Substitutions in a nanobody against a HEPN domain protein

The target is a MAE-28990/MAE-18760-like HEPN domain-containing protein from Pseudomonadota.

Target sequence: MDSIASLRRDARSSSVPWPMPGKPDSFPSFDSFAEWRSFLLQLNLNVGIPYIVSAKFERAQKLYVLAWLDFDLIKAGELVGLTALELALNDRYGGKELLRRRQFVAEKAEQETRPLRKGEKWWVENATFADLLKYMVEHDGLTDSQVPMNQRCGSPSSVIGLLTGTTRPSLAEIRNDLAHGIPFRELPWAGLLELIRDLINYAYR

Starting nanobody, numbered sequentially along the chain: QVQLQESGGGLVQPGGSLRLSCAASGTTFSIPFMGWYRQAPGKERELVASIYDNGYTTYAESVEGRFTISRDNVKNTLYLQMNSLKPEDTAMYYCRDIFRNSWGQGTQVTVSS

This is the structural model for those sequences.
Amino acid sequence: MDSIASLRRDARSSSVPWPMPGKPDSFPSFDSFAEWRSFLLQLNLNVGIPYIVSAKFERAQKLYVLAWLDFDLIKAGELVGLTALELALNDRYGGKELLRRRQFVAEKAEQETRPLRKGEKWWVENATFADLLKYMVEHDGLTDSQVPMNQRCGSPSSVIGLLTGTTRPSLAEIRNDLAHGIPFRELPWAGLLELIRDLINYAYR
Amino acid sequence: QVQLQESGGGLVQPGGSLRLSCAASGTTFSIPFMGWYRQAPGKERELVASIYDNGYTTYAESVEGRFTISRDNVKNTLYLQMNSLKPEDTAMYYCRDIFRNSWGQGTQVTVSS
């Protein structure tokens, strides 16, 4: 059992799944803490992103950096990173998605000459992480070619499918599994922190 | 499959300058993360400077302000401008494609009076 008393550097390198140009299944190795730290720090957000979002993303970066001491900390970094993304999506899209829903429901109720239903009242006030990821694609126009990680790697896998749920597990399912502590995968999700960085930057473009 | 070739090393007096080059071949993609390393006799190889394809750079504390890393993504060439050289900078210098764990053969830099 890993404990806080067991935090120490036991290996000379870290090998993590991360897409590379032409090799989407790559496991690059980092031979020193300096290399590992440099790699993670370059995954920075654009200027002008709200502090509350950037601070949470930086916390995820710190967790990945500290994973040099204990690889399991990457899983904490993944969850915190996805939480930073959810915060960004709520800030940029939450009001827009709820307004869109209110307009739709109001028009439908007027056409049917009736008051709003209970389910409609709830729906116009509640957008999930999955809903906001879909909004990014369907209403803010994100395409695979606009994701820098895809551009860098030439990956055949679609990021759009991860966001909309046509690729499983979806990004929302990954966040939920991490939050609920369901340990169905020991390995880090390949390049997840880079993808999160790209999506936050896109949301605030 | 990536081939890296360093050049530009040599003998120089303290306070002098050198510019190292590293030409990359064997790939059609830009190499996203490259670095310069050095190894002095009897010491471990250490990271000197690194650069990403977006221009983000890092430097070892011992060389910051004196060395400048740069790259030409069109030519897939990495550079290290070394100014104000000291005897402590004497080492074999290597370039590396960090993601592919590819190394060049090295170029010797010797700083002595």
């Amino acid at each position: 059992m890993d404990s806080i008393a067991s935090l120490r550097r036991d290996a000379r390198s870290s090998s993590v799944p991360w897409p590379m140009p032409g090799k989407p299944d790559s496991f690059p190795s980092f031979d020193s803490f300096a290399e590992w730290r440099s790699f993670l720090l370059q995954l920075n957000l654009n200027v002008g992103i709200p502090y509350i979002v950037s601070a949470k993303f930086e916390r995820a970066q710190k967790l990945y950096v500290l994973a040099w001491l204990d690889f399991d900390l990457i899983k904490a970094g993944e969850l915190v990173g996805l939480t930073a993304l959810e915060l960004a999506l709520n800030d940029r899209y939450g009001g827009k998605e709820l307004l869109r829903r209110r307009q739709f429901v109001a028009e439908k109720a007027e056409q049917e000459t009736r008051p709003l239903r209970k389910g409609e009242k709830w729906w116009v006030e509640n957008a999930t992480f999955a809903d906001l990821l879909k909004y990014m694609v369907e209403h803010d126009g994100l395409t695979d070619s606009q994701v820098p990680m895809n551009q860098r790697c030439g990956s055949p896998s679609s990021v759009i499918g991860l966001l909309t749920g046509t690729t499983r597990p979806s990004l929302a399912e990954i966040r939920n599994d991490l939050a609920h502590g369901i340990p169905f995968r020991e390995l880090p999700w390949a390049g997840l922190l880079e993808l999160i960085r790209d999506l936050i930057n896109y949301a605030y473009r | 499959q990536v081939q890296l070739q360093e050049s530009g090393g040599g003998l120089v007096q303290p306070g002098g300058s050198l510019r190292l080059s590293c030409a990359a071949s064997g790939t059609t993609f830009s190499i996203p993360f490259m670095g310069w390393y050095r190894q002095a006799p009897g010491k471990e190889r250490e990271l000197v400077a690194s650069i990403y394809d977006n221009g983000y750079t890092t430097y070892a504390e011992s060389v910051e302000g004196r060395f400048t890393i740069s790259r030409d993504n069109v030519k897939n060439t990495l550079y290290l401008q070394m100014n104000s050289l000291k005897p402590e900078d004497t080492a074999m210098y290597y370039c590396r494609d960090i993601f592919r764990n590819s190394w060049g053969q090295g170029t010797q830099v010797t700083v002595s009076s």

Every structure and binding outcome here is computed, with no experimental measurement behind it.

Variant 1 makes T57K and F99N in the binder and is predicted to weaken binding. T57 in CDR2 has no stable target contact, whereas F99 in CDR3 lies against a hydrophobic patch of target M20, P28, F30 and F39. A small polar amide may cover that patch poorly, but the variant cannot be placed reliably and neither substitution is isolated. The starting design remains the running best.

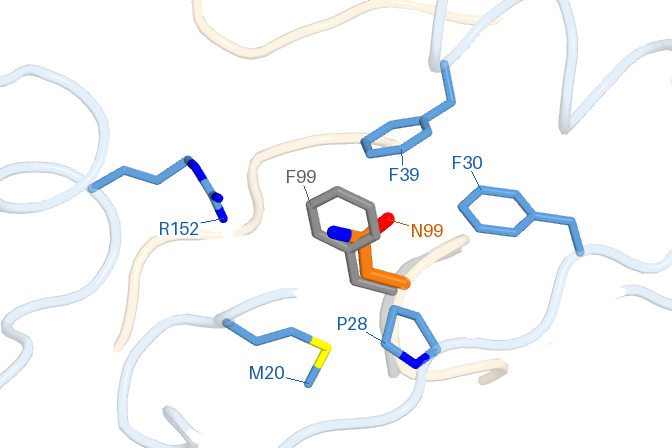
F99N overlaid on the earlier pose, with the old side chain in gray, the new one in orange and target M20, P28, F30 and F39 in blue. Each close-up shows one of several predicted models, with close polar atoms joined by dashes; the description keeps to bonds found in a majority of the models.

For variant 2, S30Q with F99L, the computed call is weaker binding than the running best. Binder S30 in CDR1 only grazes target P21. Leucine keeps position 99 hydrophobic but gives up the ring. With no dependable pose, the cause stays open, and both substitutions are dropped.

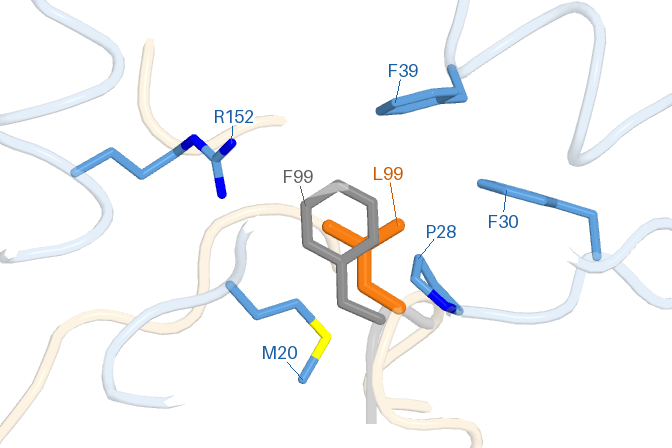
F99L overlaid on the earlier pose, with target M20, P28, F30 and F39.

With F33G, Y52F and R100I introduced in variant 3, predicted affinity rises. In CDR2, F52 keeps the tyrosine's contacts with target F39 and Q42 and adds S38, perhaps fitting better without the hydroxyl. G33 in CDR1 gives up target F39, and I100 in CDR3 loses the arginine's packing on target M20 and hydrogen bond to the P21 backbone. Elsewhere, binder Y37 gains a hydrogen bond to target S32, binder W103 meets target D31, and binder R96 packs against target E35 while losing its salt bridge to D31. No single substitution can take the credit, and all three enter the running best.

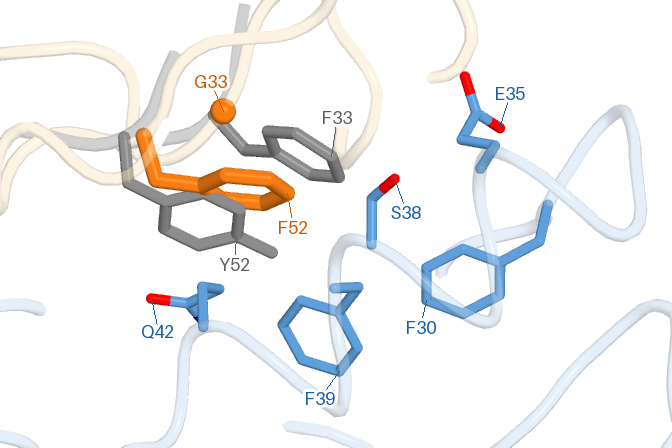
Y52F and F33G with target F30, E35, S38, F39 and Q42.

Variant 4 adds T58D and F99N to the binder, which strengthens modelled binding. D58 in CDR2 keeps the threonine's hydrogen bond to target S38, and its negative charge forms a salt bridge with target R37. N99 leaves target P28 and F39, stays against M20, and finds hydrogen bonds to the P21 backbone and, through its own backbone, K23. Binder P32 shifts from target P21 to M20 and F39. Since F99N also appears in the weaker variant 1, the salt bridge is a plausible but unproven source of the gain. Both substitutions carry forward.

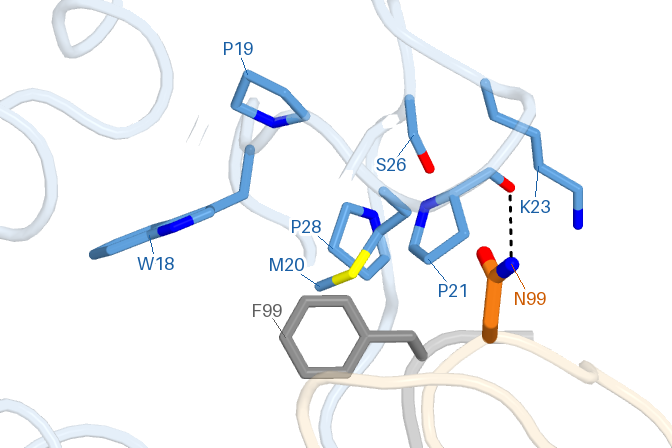
F99N with target M20, P21, K23 and P28.

For variant 5, F52H with I98F, the prediction is far weaker binding than the running best. Histidine puts a smaller, more polar ring where F52 meets target S38, F39 and Q42. Phenylalanine may crowd the space that CDR3's I98 fills beside target M20, F30 and E35. No trustworthy pose is available to check either idea, and neither substitution is kept.

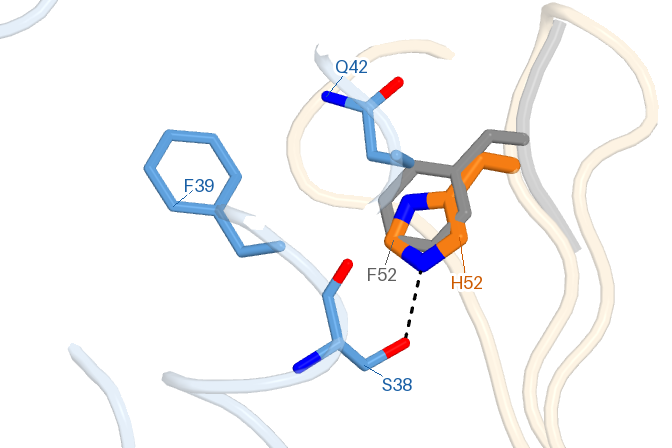
F52H with target S38, F39 and Q42.

With N54Y and N101Y in variant 6, expected affinity falls sharply. N54 in CDR2 hydrogen-bonds to both the backbone and the side chain of target Q42, while N101 in CDR3 just brushes target S29. A bulky tyrosine probably cannot reproduce the compact amide's bonds to Q42, though the variant's placement is uncertain. The running best stands.

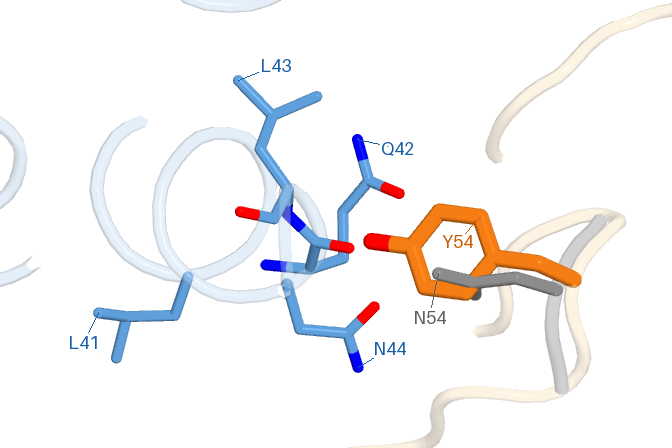
N54Y overlaid on the earlier pose, with target L41, Q42, L43 and N44.

Variant 7 puts S30D, F52L and Y56H in the binder and greatly weakens predicted binding. S30 has no lasting contact, but F52 and Y56 in CDR2 both press against target Q42, and Y56 also covers target L41. Shrinking both side chains may loosen the fit on this helix, although the new contacts are unresolved. All three substitutions are discarded.

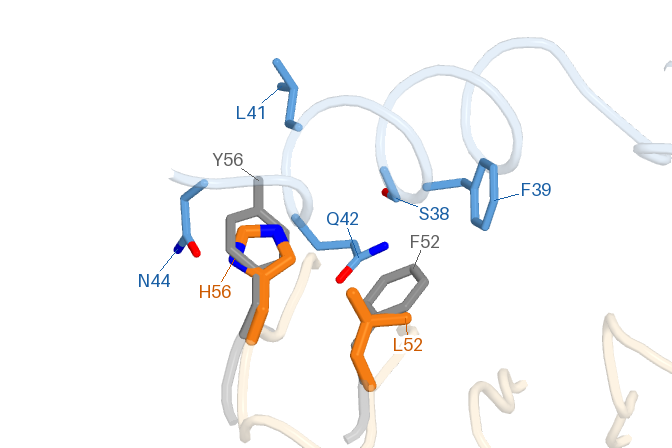
F52L and Y56H overlaid on the earlier pose, with target S38, F39, L41 and Q42.

For variant 8, combining I31L, I98L and N99T, computed binding is weaker than the running best. Position 31 in CDR1 stays marginal, near target P21. L98 retains target E35 but loses M20 and F30, suggesting that side-chain shape matters as well as hydrophobicity. T99 holds none of the asparagine's contacts with target M20, P21 and K23. The thinner CDR3 interface probably explains the loss, and the variant is set aside.

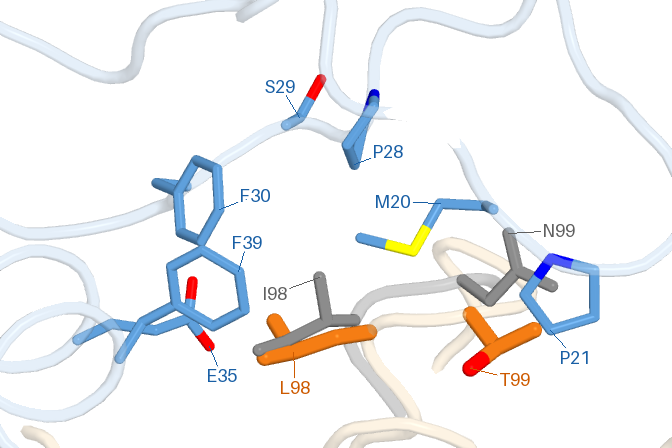
I98L and N99T with target M20, P21, F30 and E35.

With Y56Q and D58Q in variant 9, modelled affinity drops steeply. The glutamines remove both the ring lying on target L41 and Q42 and the charge paired with target R37. Either loss could matter, and no reliable pose shows what replaces them. The running best is unchanged.

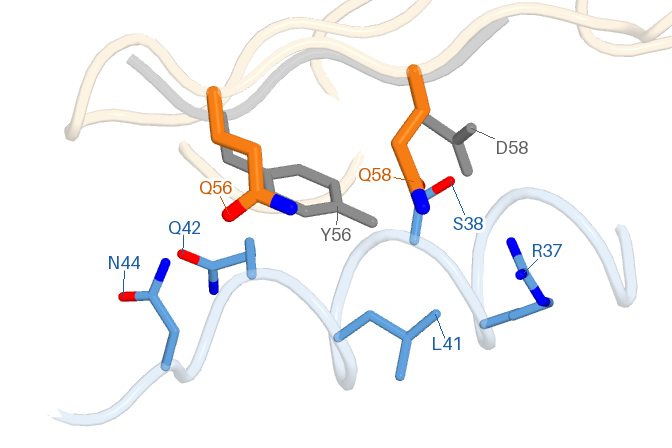
Y56Q and D58Q overlaid on the earlier pose, with target R37, S38, L41 and Q42.

Variant 10 makes N99L and N101G in the binder and is predicted to strengthen binding. L99 trades the asparagine's contacts around target M20, P21 and K23 for packing against P28, F30 and F39. G101 loses a faint contact with target S29, and binder P32 leaves target M20 and F39. Burying leucine in the hydrophobic patch may help, but L99 also occurs in the weaker variant 2, so the glycine or the other substitutions may matter too. This becomes the running best.

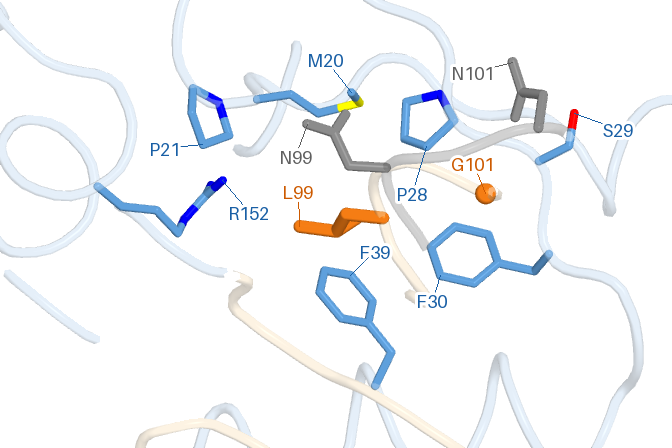
N99L and N101G with target P28, S29, F30 and F39.

For variant 11, F52Y with L99I, the computed call is far weaker binding than the running best. The hydroxyl returns beside target S38, F39 and Q42, and the side chain facing target P28, F30 and F39 now branches closer to the backbone. Such modest changes suggest a tight fit at one or both sites, but no dependable contacts explain the size of the loss. Neither is retained.

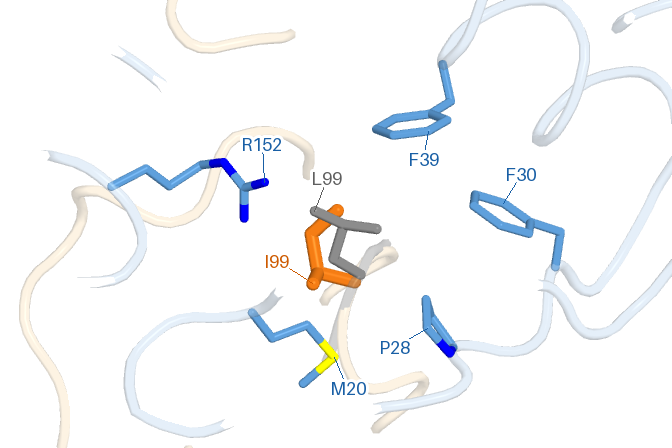
L99I overlaid on the earlier pose, with target M20, P28, F30 and F39.

With S50A and Y56I in variant 12, predicted affinity falls a long way. Alanine removes the hydroxyl through which CDR2's S50 bonds to target S38, and isoleucine lacks the flat face that Y56 presents to target L41 and Q42. Both are plausible costs, though the bound arrangement is unclear. The running best stays.

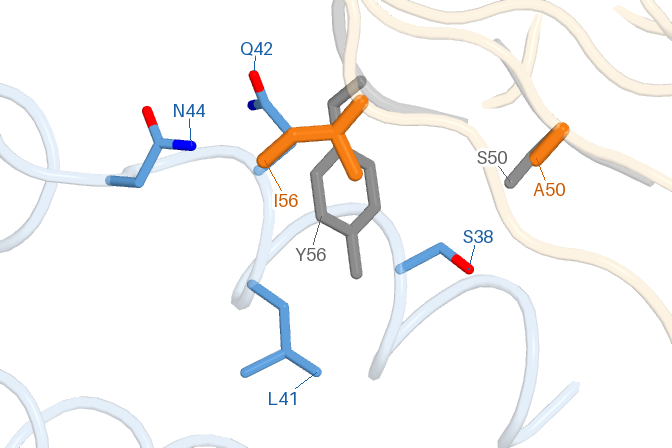
Y56I and S50A overlaid on the earlier pose, with target S38, L41 and Q42.

Variant 13 brings F52L, N54H and Y56F into the binder and greatly weakens expected binding. All three original residues touch target Q42, so the packing and hydrogen bonds around it may be disturbed together. The variant has no settled pose and is not carried forward.

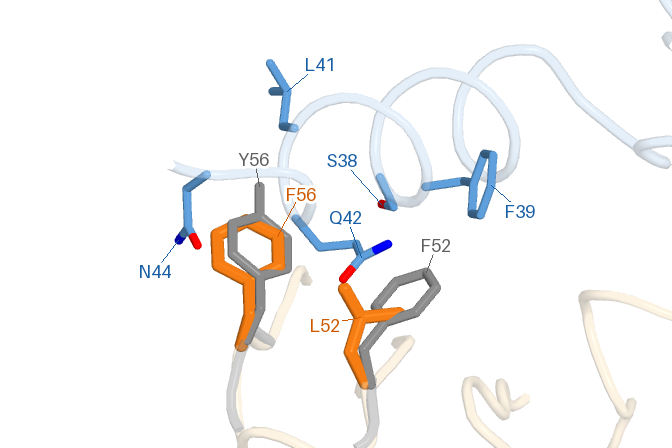
F52L and Y56F overlaid on the earlier pose, with target S38, F39, L41 and Q42.

For variant 14, combining N54Y, D58S and L99N, modelled binding is far weaker than the running best. Y54 spreads across target Q42, L43, P148, R152 and E194 and hydrogen-bonds to E194, but loses the asparagine's bonds to Q42. S58 keeps the bond to target S38 without the R37 salt bridge. N99 abandons target P28, F30 and F39 for M20 and a hydrogen bond to S26. Binder P32, D53 and I98 gain contacts, while binder S50 loses its bond to target S38. The new contacts apparently fail to repay those lost, and the variant is dropped.

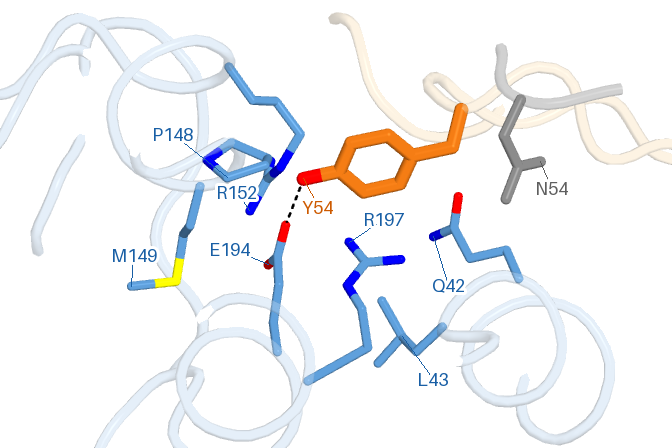
N54Y with target Q42, L43, P148, R152 and E194.

With N54E and I98R in variant 15, computed affinity falls heavily. Glutamate cannot donate a side-chain hydrogen bond to target Q42 as asparagine can. Arginine might pair with target E35, but it also brings a long, charged chain to where I98 rests on target F30. These remain inferences without a credible pose, and neither substitution is kept.

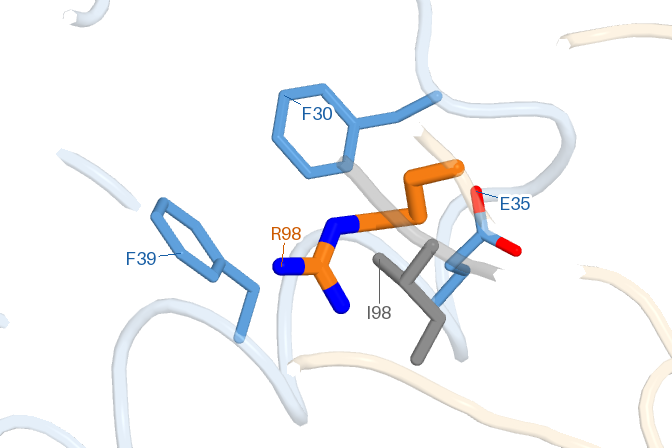
I98R overlaid on the earlier pose, with target F30, E35 and F39.

The overall best is variant 10, which differs from the start by F33G, Y52F, T58D, F99L, R100I and N101G. It is predicted to bind far better than the starting design, with a confidently modelled interface.

Final sequence: QVQLQESGGGLVQPGGSLRLSCAASGTTFSIPGMGWYRQAPGKERELVASIFDNGYTDYAESVEGRFTISRDNVKNTLYLQMNSLKPEDTAMYYCRDILIGSWGQGTQVTVSS

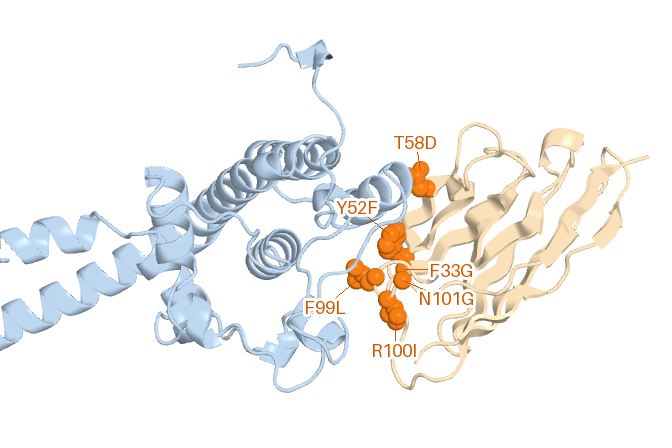
The final complex, with the target in pale blue, the binder in pale orange and the side chains that differ from the start as orange spheres.

The predictions favor a CDR2 that closely matches the target helix from R37 to Q42. That means an acidic binder D58 for target R37, a small hydroxyl at binder S50 for target S38, the rings of binder F52 and Y56 along the helix, and a compact amide at binder N54 for target Q42. In CDR3 they favor hydrophobic I98 and L99 around target F30, with L99 also reaching target P28 and F39. Binder R96 supplies a positive charge for target E35, and framework residues Y37, L47 and W103 contact the stretch from target D31 to E35, though none of these four is varied.

The predictions disfavor combinations that replace binder F52, N54, Y56 or I98, or remove the charge at D58, even when the swaps look conservative or add new contacts. Because every variant changes several residues, these preferences are clearest for combinations, especially at binder position 99, where asparagine and leucine each appear in both predicted gains and predicted losses.